# Side-chain replacements in a minibinder directed at RNA polymerase subunit Rpo5

The site considered here on Rpo5, a subunit of DNA-directed RNA polymerase, poses a problem of mixed chemistry. Leucine, valine and proline side chains, many of them on loops, lie beside charged residues and exposed backbone groups. A binder has to cover the nonpolar surface while providing partners for any polar groups it takes out of water.

Target sequence: MTKKFNVLEHELVPDHILLTEEETQEVLKKYGITRGQLPKIKASDVVVKQIGAKPGDVIKIIRKSLTAGRAVAYRLVIE

Starting binder, a 78-residue minibinder: SRGEELLEKFLSASKKEAIKAGDELVTFLENNFSNKRLTRRMIEIIYLYAYFKANGIPSEAFMEFAEEELKNTLKILQ

Here is the predicted structure of the unmutated complex.
Amino acid sequence: MTKKFNVLEHELVPDHILLTEEETQEVLKKYGITRGQLPKIKASDVVVKQIGAKPGDVIKIIRKSLTAGRAVAYRLVIE
Amino acid sequence: SRGEELLEKFLSASKKEAIKAGDELVTFLENNFSNKRLTRRMIEIIYLYAYFKANGIPSEAFMEFAEEELKNTLKILQ
């Protein structure tokens, strides 16, 4: 299954990267916000499940827009 | 506009109607715009979005990206 085709590997699906706690604290400090102030993403999301992220984790999402270029966002995983 | 109406119809389409609404939007794009780079990109997004919706795949970041990318690209084409 995972070797032949995985729609989640399509280039149009944003990359989801699970951050360590240290990386999370660096991001929160950089933007001057708390974890709870981050936009949210559900743990049931198929890509969130694929990378093994759990509620309370922070993920880095990388979008590759043809018109706007590469953009990075951070989201808090919630139930 | 006609393009914006078809896009909103596609984005609001039910799980069962997503592919059909996508086909209608693709036909409109192919018949009304000559910019192949942008229209081909939109068509790829349309069918991937329809696939996720028709199969009930919960993918918030992709679905939001796709909606935004489609809207922005349509504005550029028009």

The binder meets the site with its third and fourth helices and the loop between them. Each round alters the parent sequence, meaning the best design up to that point. All structures, and all gains, losses and neutral effects described here, are computed estimates rather than measurements.

## Histidine in place of Arg41

Arg41, in the binder's third helix, packs against Leu12 and Leu66 of the target and hydrogen-bonds to the backbone of its Lys64. Should histidine take this place, recognition of the target is predicted to improve greatly, and the variant becomes the parent sequence.

His41 keeps only the contact with Leu66, but the binder's Glu44 now packs against the target's His10 and Leu12 and hydrogen-bonds to His10. The shorter side chain may let the helix settle more favorably against this loop.

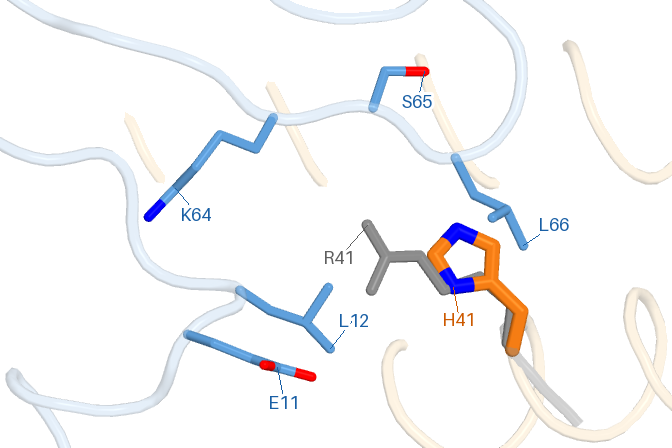
Histidine in place of Arg41 near target residues Leu12, Lys64 and Leu66, with the old side chain gray, the new one orange and the target's residues blue. Each close-up shows one of several predicted models, with close polar atoms joined by dashes; the text follows the consensus of the predictions, so the two can differ.

## Alanine in place of Pro58

Pro58, in the binder's connecting loop, rests on the target's Val46 and shares a backbone-to-backbone hydrogen bond with it. The alanine replacement strongly enhances predicted affinity and is carried forward.

Ala58 gives up the packing but retains the hydrogen bond. Elsewhere, the binder's Leu48 gains contact with the target's Leu12, and its Ala61 with the target's Pro14. Proline's ring restricts the backbone, so its removal plausibly allows both flanking helices to fit more closely.

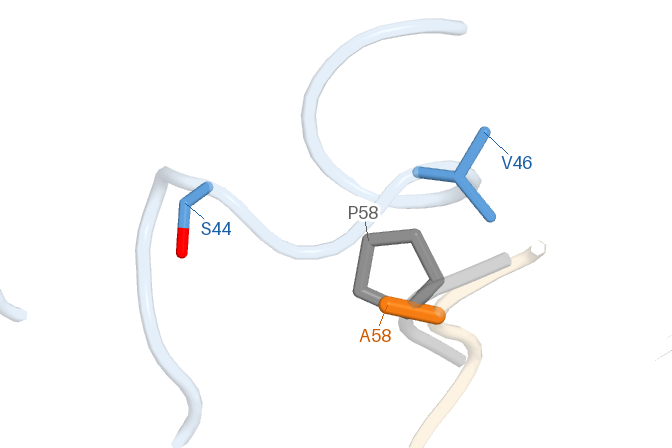
Alanine in place of Pro58, with target residues Ser44 and Val46.

## Histidine in place of Ala58 and phenylalanine in place of Met63

Ala58 holds the backbone bond to the target's Val46, while Met63, in the binder's fourth helix, has no stable contact with the target. For the binder carrying histidine at 58 and phenylalanine at 63, the modelled association is favored over that of the parent sequence, and both replacements are kept.

His58 makes the same backbone bond, and Phe63 also stays clear of the target. The contacts do not explain the gain, and neither replacement can be credited alone.

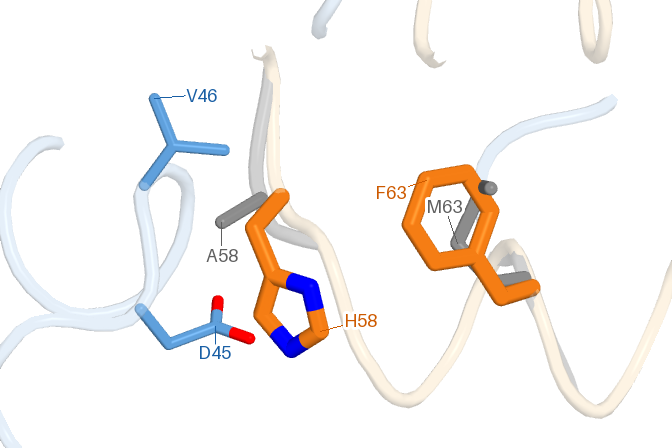
Histidine in place of Ala58 and phenylalanine in place of Met63, with target residues Asp45 and Val46.

## Leucine in place of Phe52

Phe52, in the binder's third helix, packs against the target's Val7, Leu8 and Val13. Should leucine be introduced here, recognition is expected to deteriorate, so phenylalanine stays.

Leu52 only grazes the target's Phe5 and Val7. The binder's Leu48 also loses the target's Leu12, and its Glu60 exchanges a salt bridge to the target's Arg75 for packing on Ile41. Leucine, although nonpolar, seems too small to span this patch.

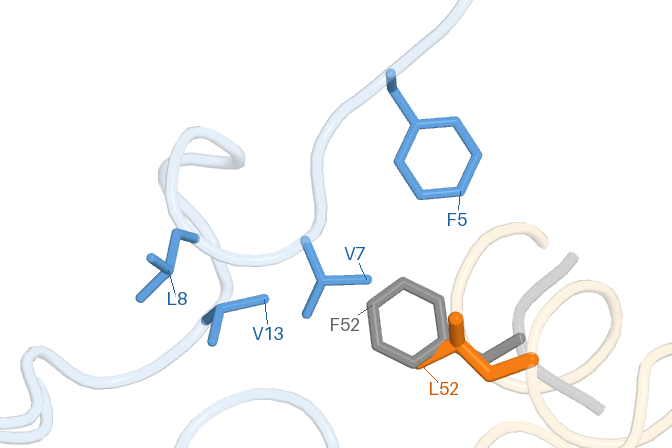
Leucine in place of Phe52, with target residues Phe5, Val7, Leu8 and Val13.

## Arginine in place of Glu69

Glu69, in the binder's fourth helix, lies against the target's Ser65 and hydrogen-bonds both to that residue and to the backbone of Leu66. The arginine replacement sharply reduces predicted affinity and is discarded.

The variant cannot be placed on the target with confidence, so its contacts are unknown. A carboxylate accepts hydrogen bonds, whereas arginine's side chain donates them, and this reversal probably leaves the target loop without a suitable partner.

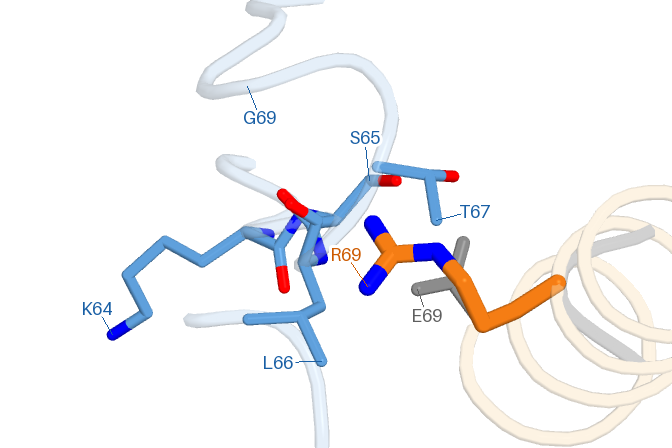
Arginine in place of Glu69, laid onto the parent sequence's pose, with target residues Ser65, Leu66 and Thr67.

## Asparagine in place of His58

The binder's His58 meets the target's Val46 through a backbone hydrogen bond. With asparagine at this position, the computed association is on par with that of the parent sequence, which is retained.

Asn58 forms the same bond, as is reasonable for an interaction that does not involve the side chain.

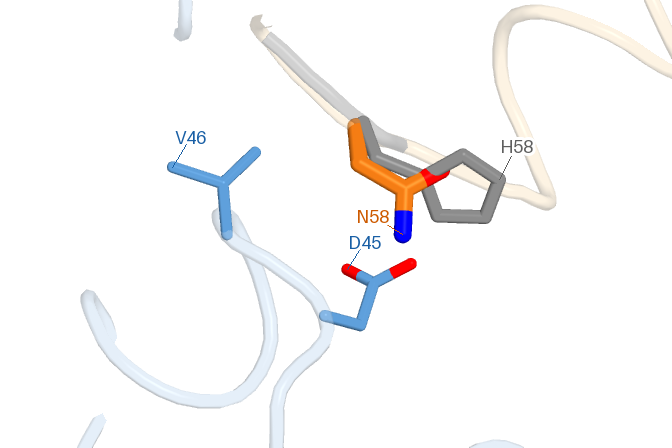
Asparagine in place of His58, with target residues Asp45 and Val46.

## Tyrosine in place of His58

The same binder histidine, bonded through its backbone to the target's Val46, is next exchanged for tyrosine. Should this replacement be made, recognition is predicted to continue essentially unaltered, and histidine remains.

Tyr58 preserves the bond and adds no contact. The similar results for histidine, asparagine and tyrosine suggest that, once proline is gone, this position tolerates quite different side chains.

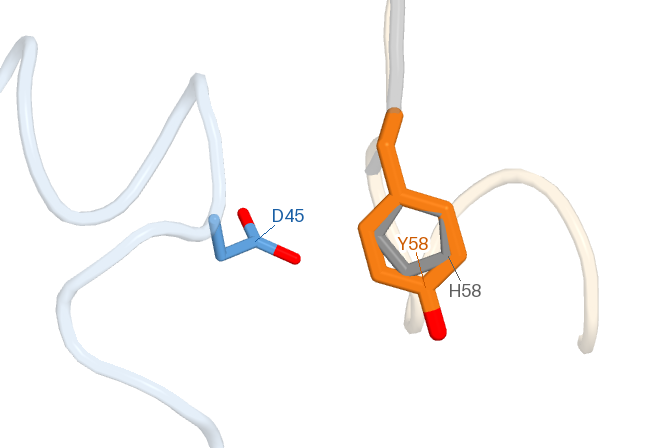
Tyrosine in place of His58, with target residue Asp45.

## Leucine in place of Phe62

Phe62, in the binder's fourth helix, covers the target's Leu12, Val13 and Pro14. The leucine replacement lowers the modelled affinity and is not adopted.

Leu62 reaches Val13 and Pro14 but not Leu12, which the binder's Ile45 loses as well. The binder's Glu60 again trades the target's Arg75 for Ile41, and a hydrogen bond from its Glu44 to the target's His10 does not compensate. The broad aromatic ring appears necessary to cover the whole nonpolar stretch.

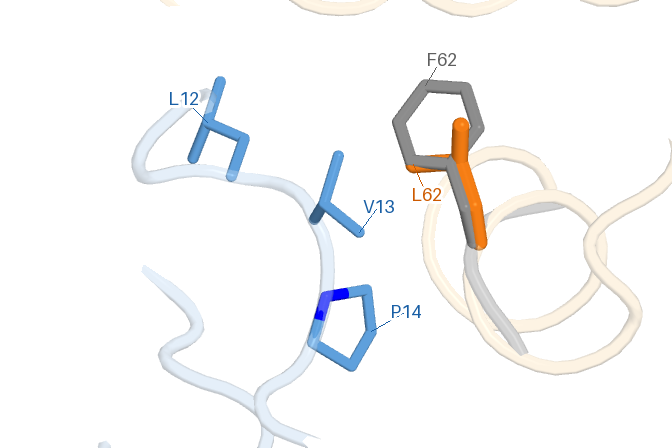
Leucine in place of Phe62, with target residues Leu12, Val13 and Pro14.

## Methionine in place of Arg37

Arg37, in the binder's third helix, packs against the target's Leu66. For the binder carrying methionine instead, the predicted association is comparable to that of the parent sequence, and arginine is kept.

Met37 makes only glancing contact with Leu66. Since both the charge and most of the packing disappear at little cost, this position is probably peripheral.

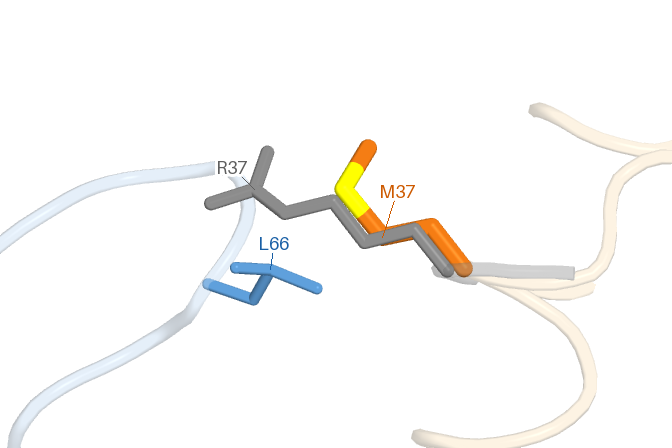
Methionine in place of Arg37, with target residue Leu66.

## Threonine in place of Glu64

Glu64, in the binder's fourth helix, forms a salt bridge with the target's Arg75. Should threonine replace it, recognition is expected to worsen, leaving the parent sequence unchanged.

Thr64 scarcely reaches the target's Arg63 and Arg75. Short and uncharged, it cannot supply the salt bridge, which is the likely source of the loss.

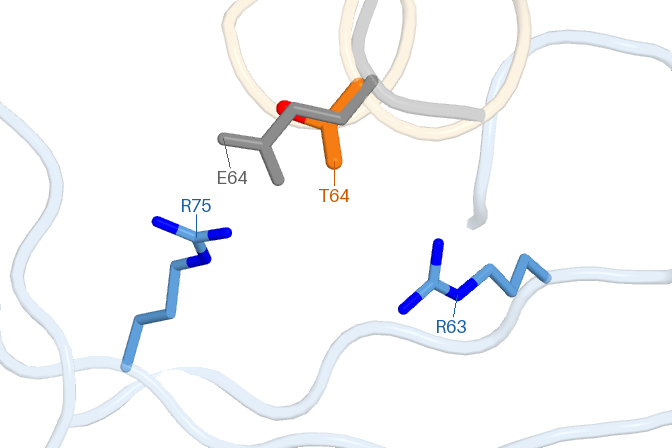
Threonine in place of Glu64, with target residues Arg63 and Arg75.

## Arginine in place of Glu44 and methionine in place of Glu60

The binder's Glu44 packs on the target's His10 and Leu12, close to the like charge of Glu11. Its Glu60 has a backbone hydrogen bond to the target's Asp45 and a salt bridge to Arg75. Together, arginine at 44 and methionine at 60 are neutral with respect to predicted affinity, and neither is carried forward.

Arg44 forms a salt bridge with Glu11 and keeps Leu12 but loses His10. Met60 retains the backbone bond and packs against the target's Ile41 and Arg75. The binder's Glu69 gains a hydrogen bond to the target's Thr67, while its Phe65 loses the target's Pro14. Gains and losses may cancel, or both replacements may matter little.

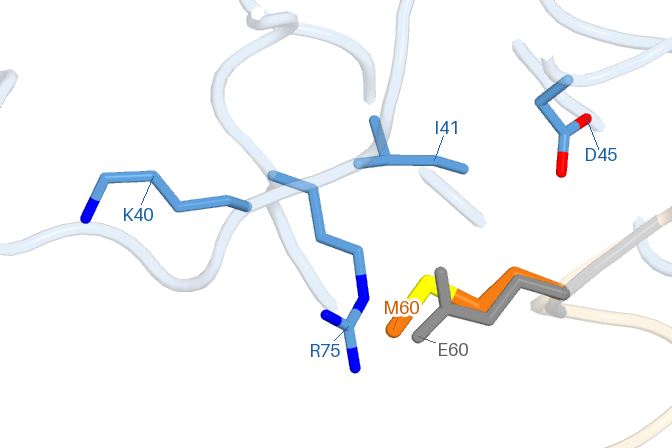
Methionine in place of Glu60, with target residues Lys40, Ile41, Asp45 and Arg75.

## Aspartate in place of Phe65

Phe65, in the binder's fourth helix, packs against the target's Leu12, Pro14, Arg63, Lys64 and Ser65. For the binder carrying aspartate here, the modelled association is strongly disfavored relative to the parent sequence, which stands.

Asp65 still touches Pro14 and Arg63 and forms a salt bridge with the latter, and the binder's Glu69 gains packing and hydrogen bonds with the target's Thr67. These additions apparently cannot repay the lost aromatic surface and the cost of partly removing a carboxylate from water.

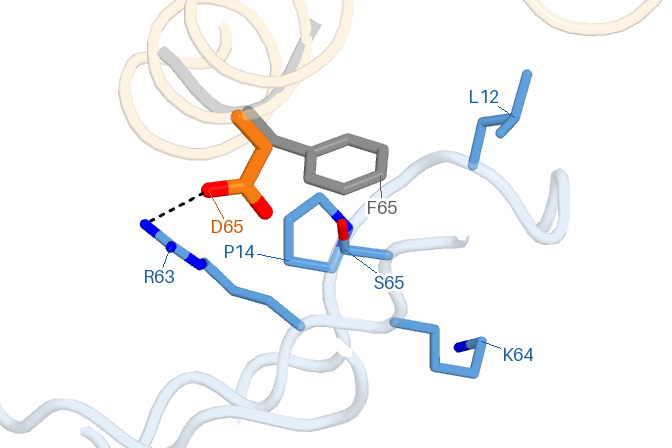
Aspartate in place of Phe65, with target residues Leu12, Pro14, Arg63, Lys64 and Ser65.

## Leucine in place of Thr73

Thr73, further along the binder's fourth helix, just brushes the target's Thr67. Should leucine take its place, recognition is computed to remain much the same, so threonine is retained.

Leu73 does pack against Thr67, but the binder's Arg37 loses the target's Leu66. Added nonpolar bulk at this edge seems to bring no net benefit.

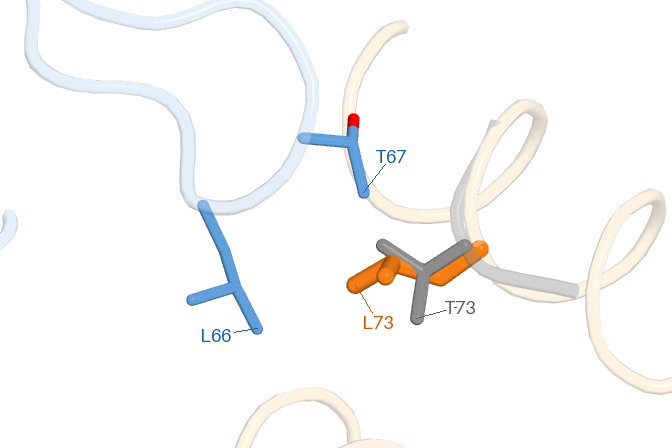
Leucine in place of Thr73, with target residues Leu66 and Thr67.

## Tyrosine in place of Glu64 and tryptophan in place of Phe65

The binder's Glu64 pairs with the target's Arg75, and its Phe65 lies between the target's Leu12 and Pro14 and the stretch from Arg63 to Ser65. Introducing tyrosine at 64 and tryptophan at 65 greatly reduces predicted affinity, and the pair is set aside.

No reliable arrangement of the complex emerges. Tyrosine removes the charge that threonine also lacks, and tryptophan may be too large for the space, but their effects cannot be separated.

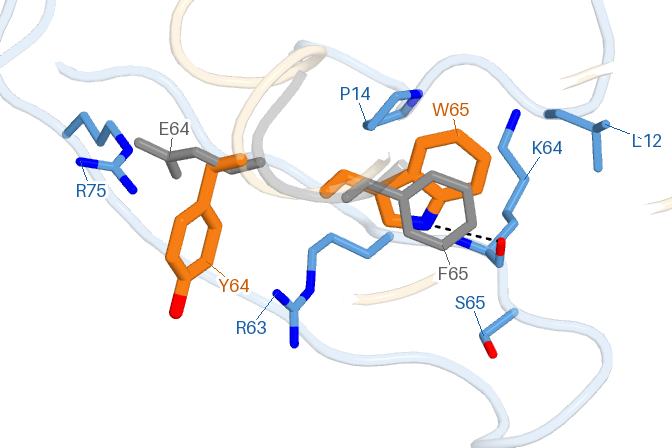
Tyrosine in place of Glu64 and tryptophan in place of Phe65, with target residues including Pro14, Arg63 and Arg75.

## Arginine in place of His41 and threonine in place of Ala61

The binder's His41 touches the target's Leu66, and its Ala61, in the fourth helix, packs on the target's Pro14 and Ile61. With arginine at 41 and threonine at 61, the expected association is heavily disfavored, and the parent sequence is kept.

Arg41 recovers its original contacts, and the binder's Leu38 packs on the target's Leu66. Thr61 leaves Pro14 and Ile61, instead hydrogen-bonding to the target's His16 and packing on Arg75. Threonine may fit poorly here, but the first round suggests that arginine alone could account for much of the loss.

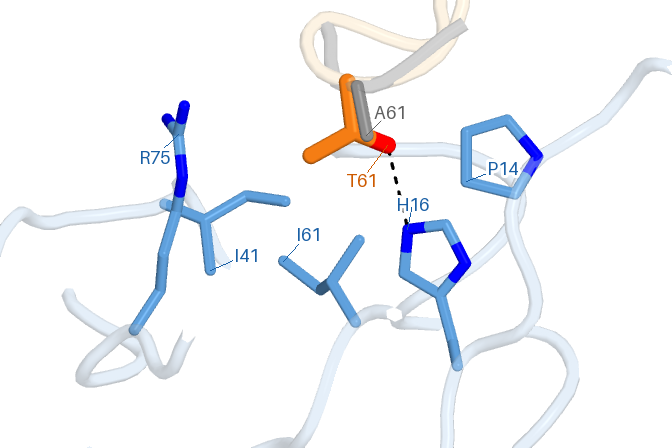
Threonine in place of Ala61, with target residues including Pro14, His16, Ile61 and Arg75.

## Isoleucine in place of Phe62

The binder's Phe62, which spans the target's Leu12, Val13 and Pro14, is here exchanged for isoleucine. Should this replacement be made, recognition is predicted to deteriorate severely, so phenylalanine stays.

The variant's position on the target is too uncertain to assign contacts. Like leucine, isoleucine lacks the ring's reach, and its branching next to the backbone may further hinder packing within a helix.

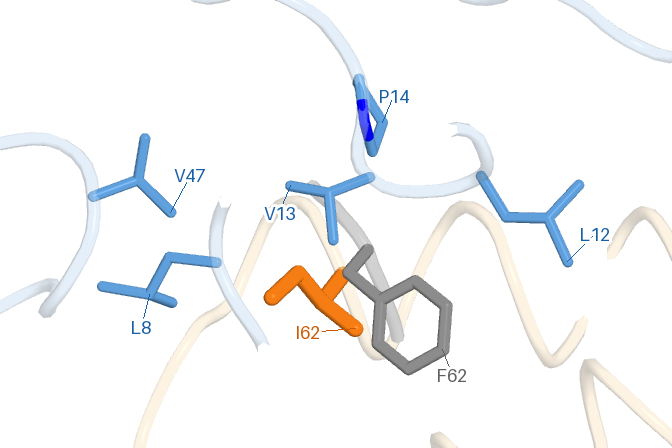
Isoleucine in place of Phe62, with target residues including Leu12, Val13 and Pro14.

## The resulting design and the preferences of Rpo5

The best design comes from the third round and carries histidine in place of Arg41, histidine in place of Pro58 and phenylalanine in place of Met63. Its interface is modelled with confidence, and it is predicted to bind far better than the starting binder.

Final binder: SRGEELLEKFLSASKKEAIKAGDELVTFLENNFSNKRLTRHMIEIIYLYAYFKANGIHSEAFFEFAEEELKNTLKILQ

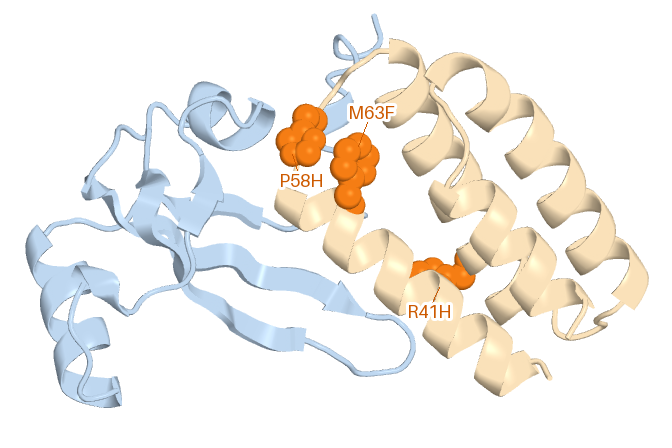
The whole final complex, with the target pale blue, the binder pale orange and the side chains that differ from the start shown as orange spheres.

The predictions favor an aromatic core at binder positions 52, 62 and 65, covering the target's Val7, Leu8 and the stretch from Leu12 to Pro14. Phenylalanine is preferred over leucine at 52, over leucine and isoleucine at 62, and over aspartate at 65. Beside this core, they favor glutamate at binder position 64, facing the target's Arg75, and at 69, facing its Ser65 and the backbone of Leu66.

Histidine is preferred to arginine at binder position 41. Position 58 bonds through its backbone to the target's Val46 and accepts several side chains, with proline the one to avoid. Positions 37 and 73 appear tolerant, while alanine at 61 and phenylalanine at 63 are never varied in isolation. The predictions argue against shrinking the aromatic core, exchanging it for charge, or removing the acidic groups at 64 and 69. They also show that a new salt bridge or hydrogen bond need not make a better design when existing packing is lost along the way.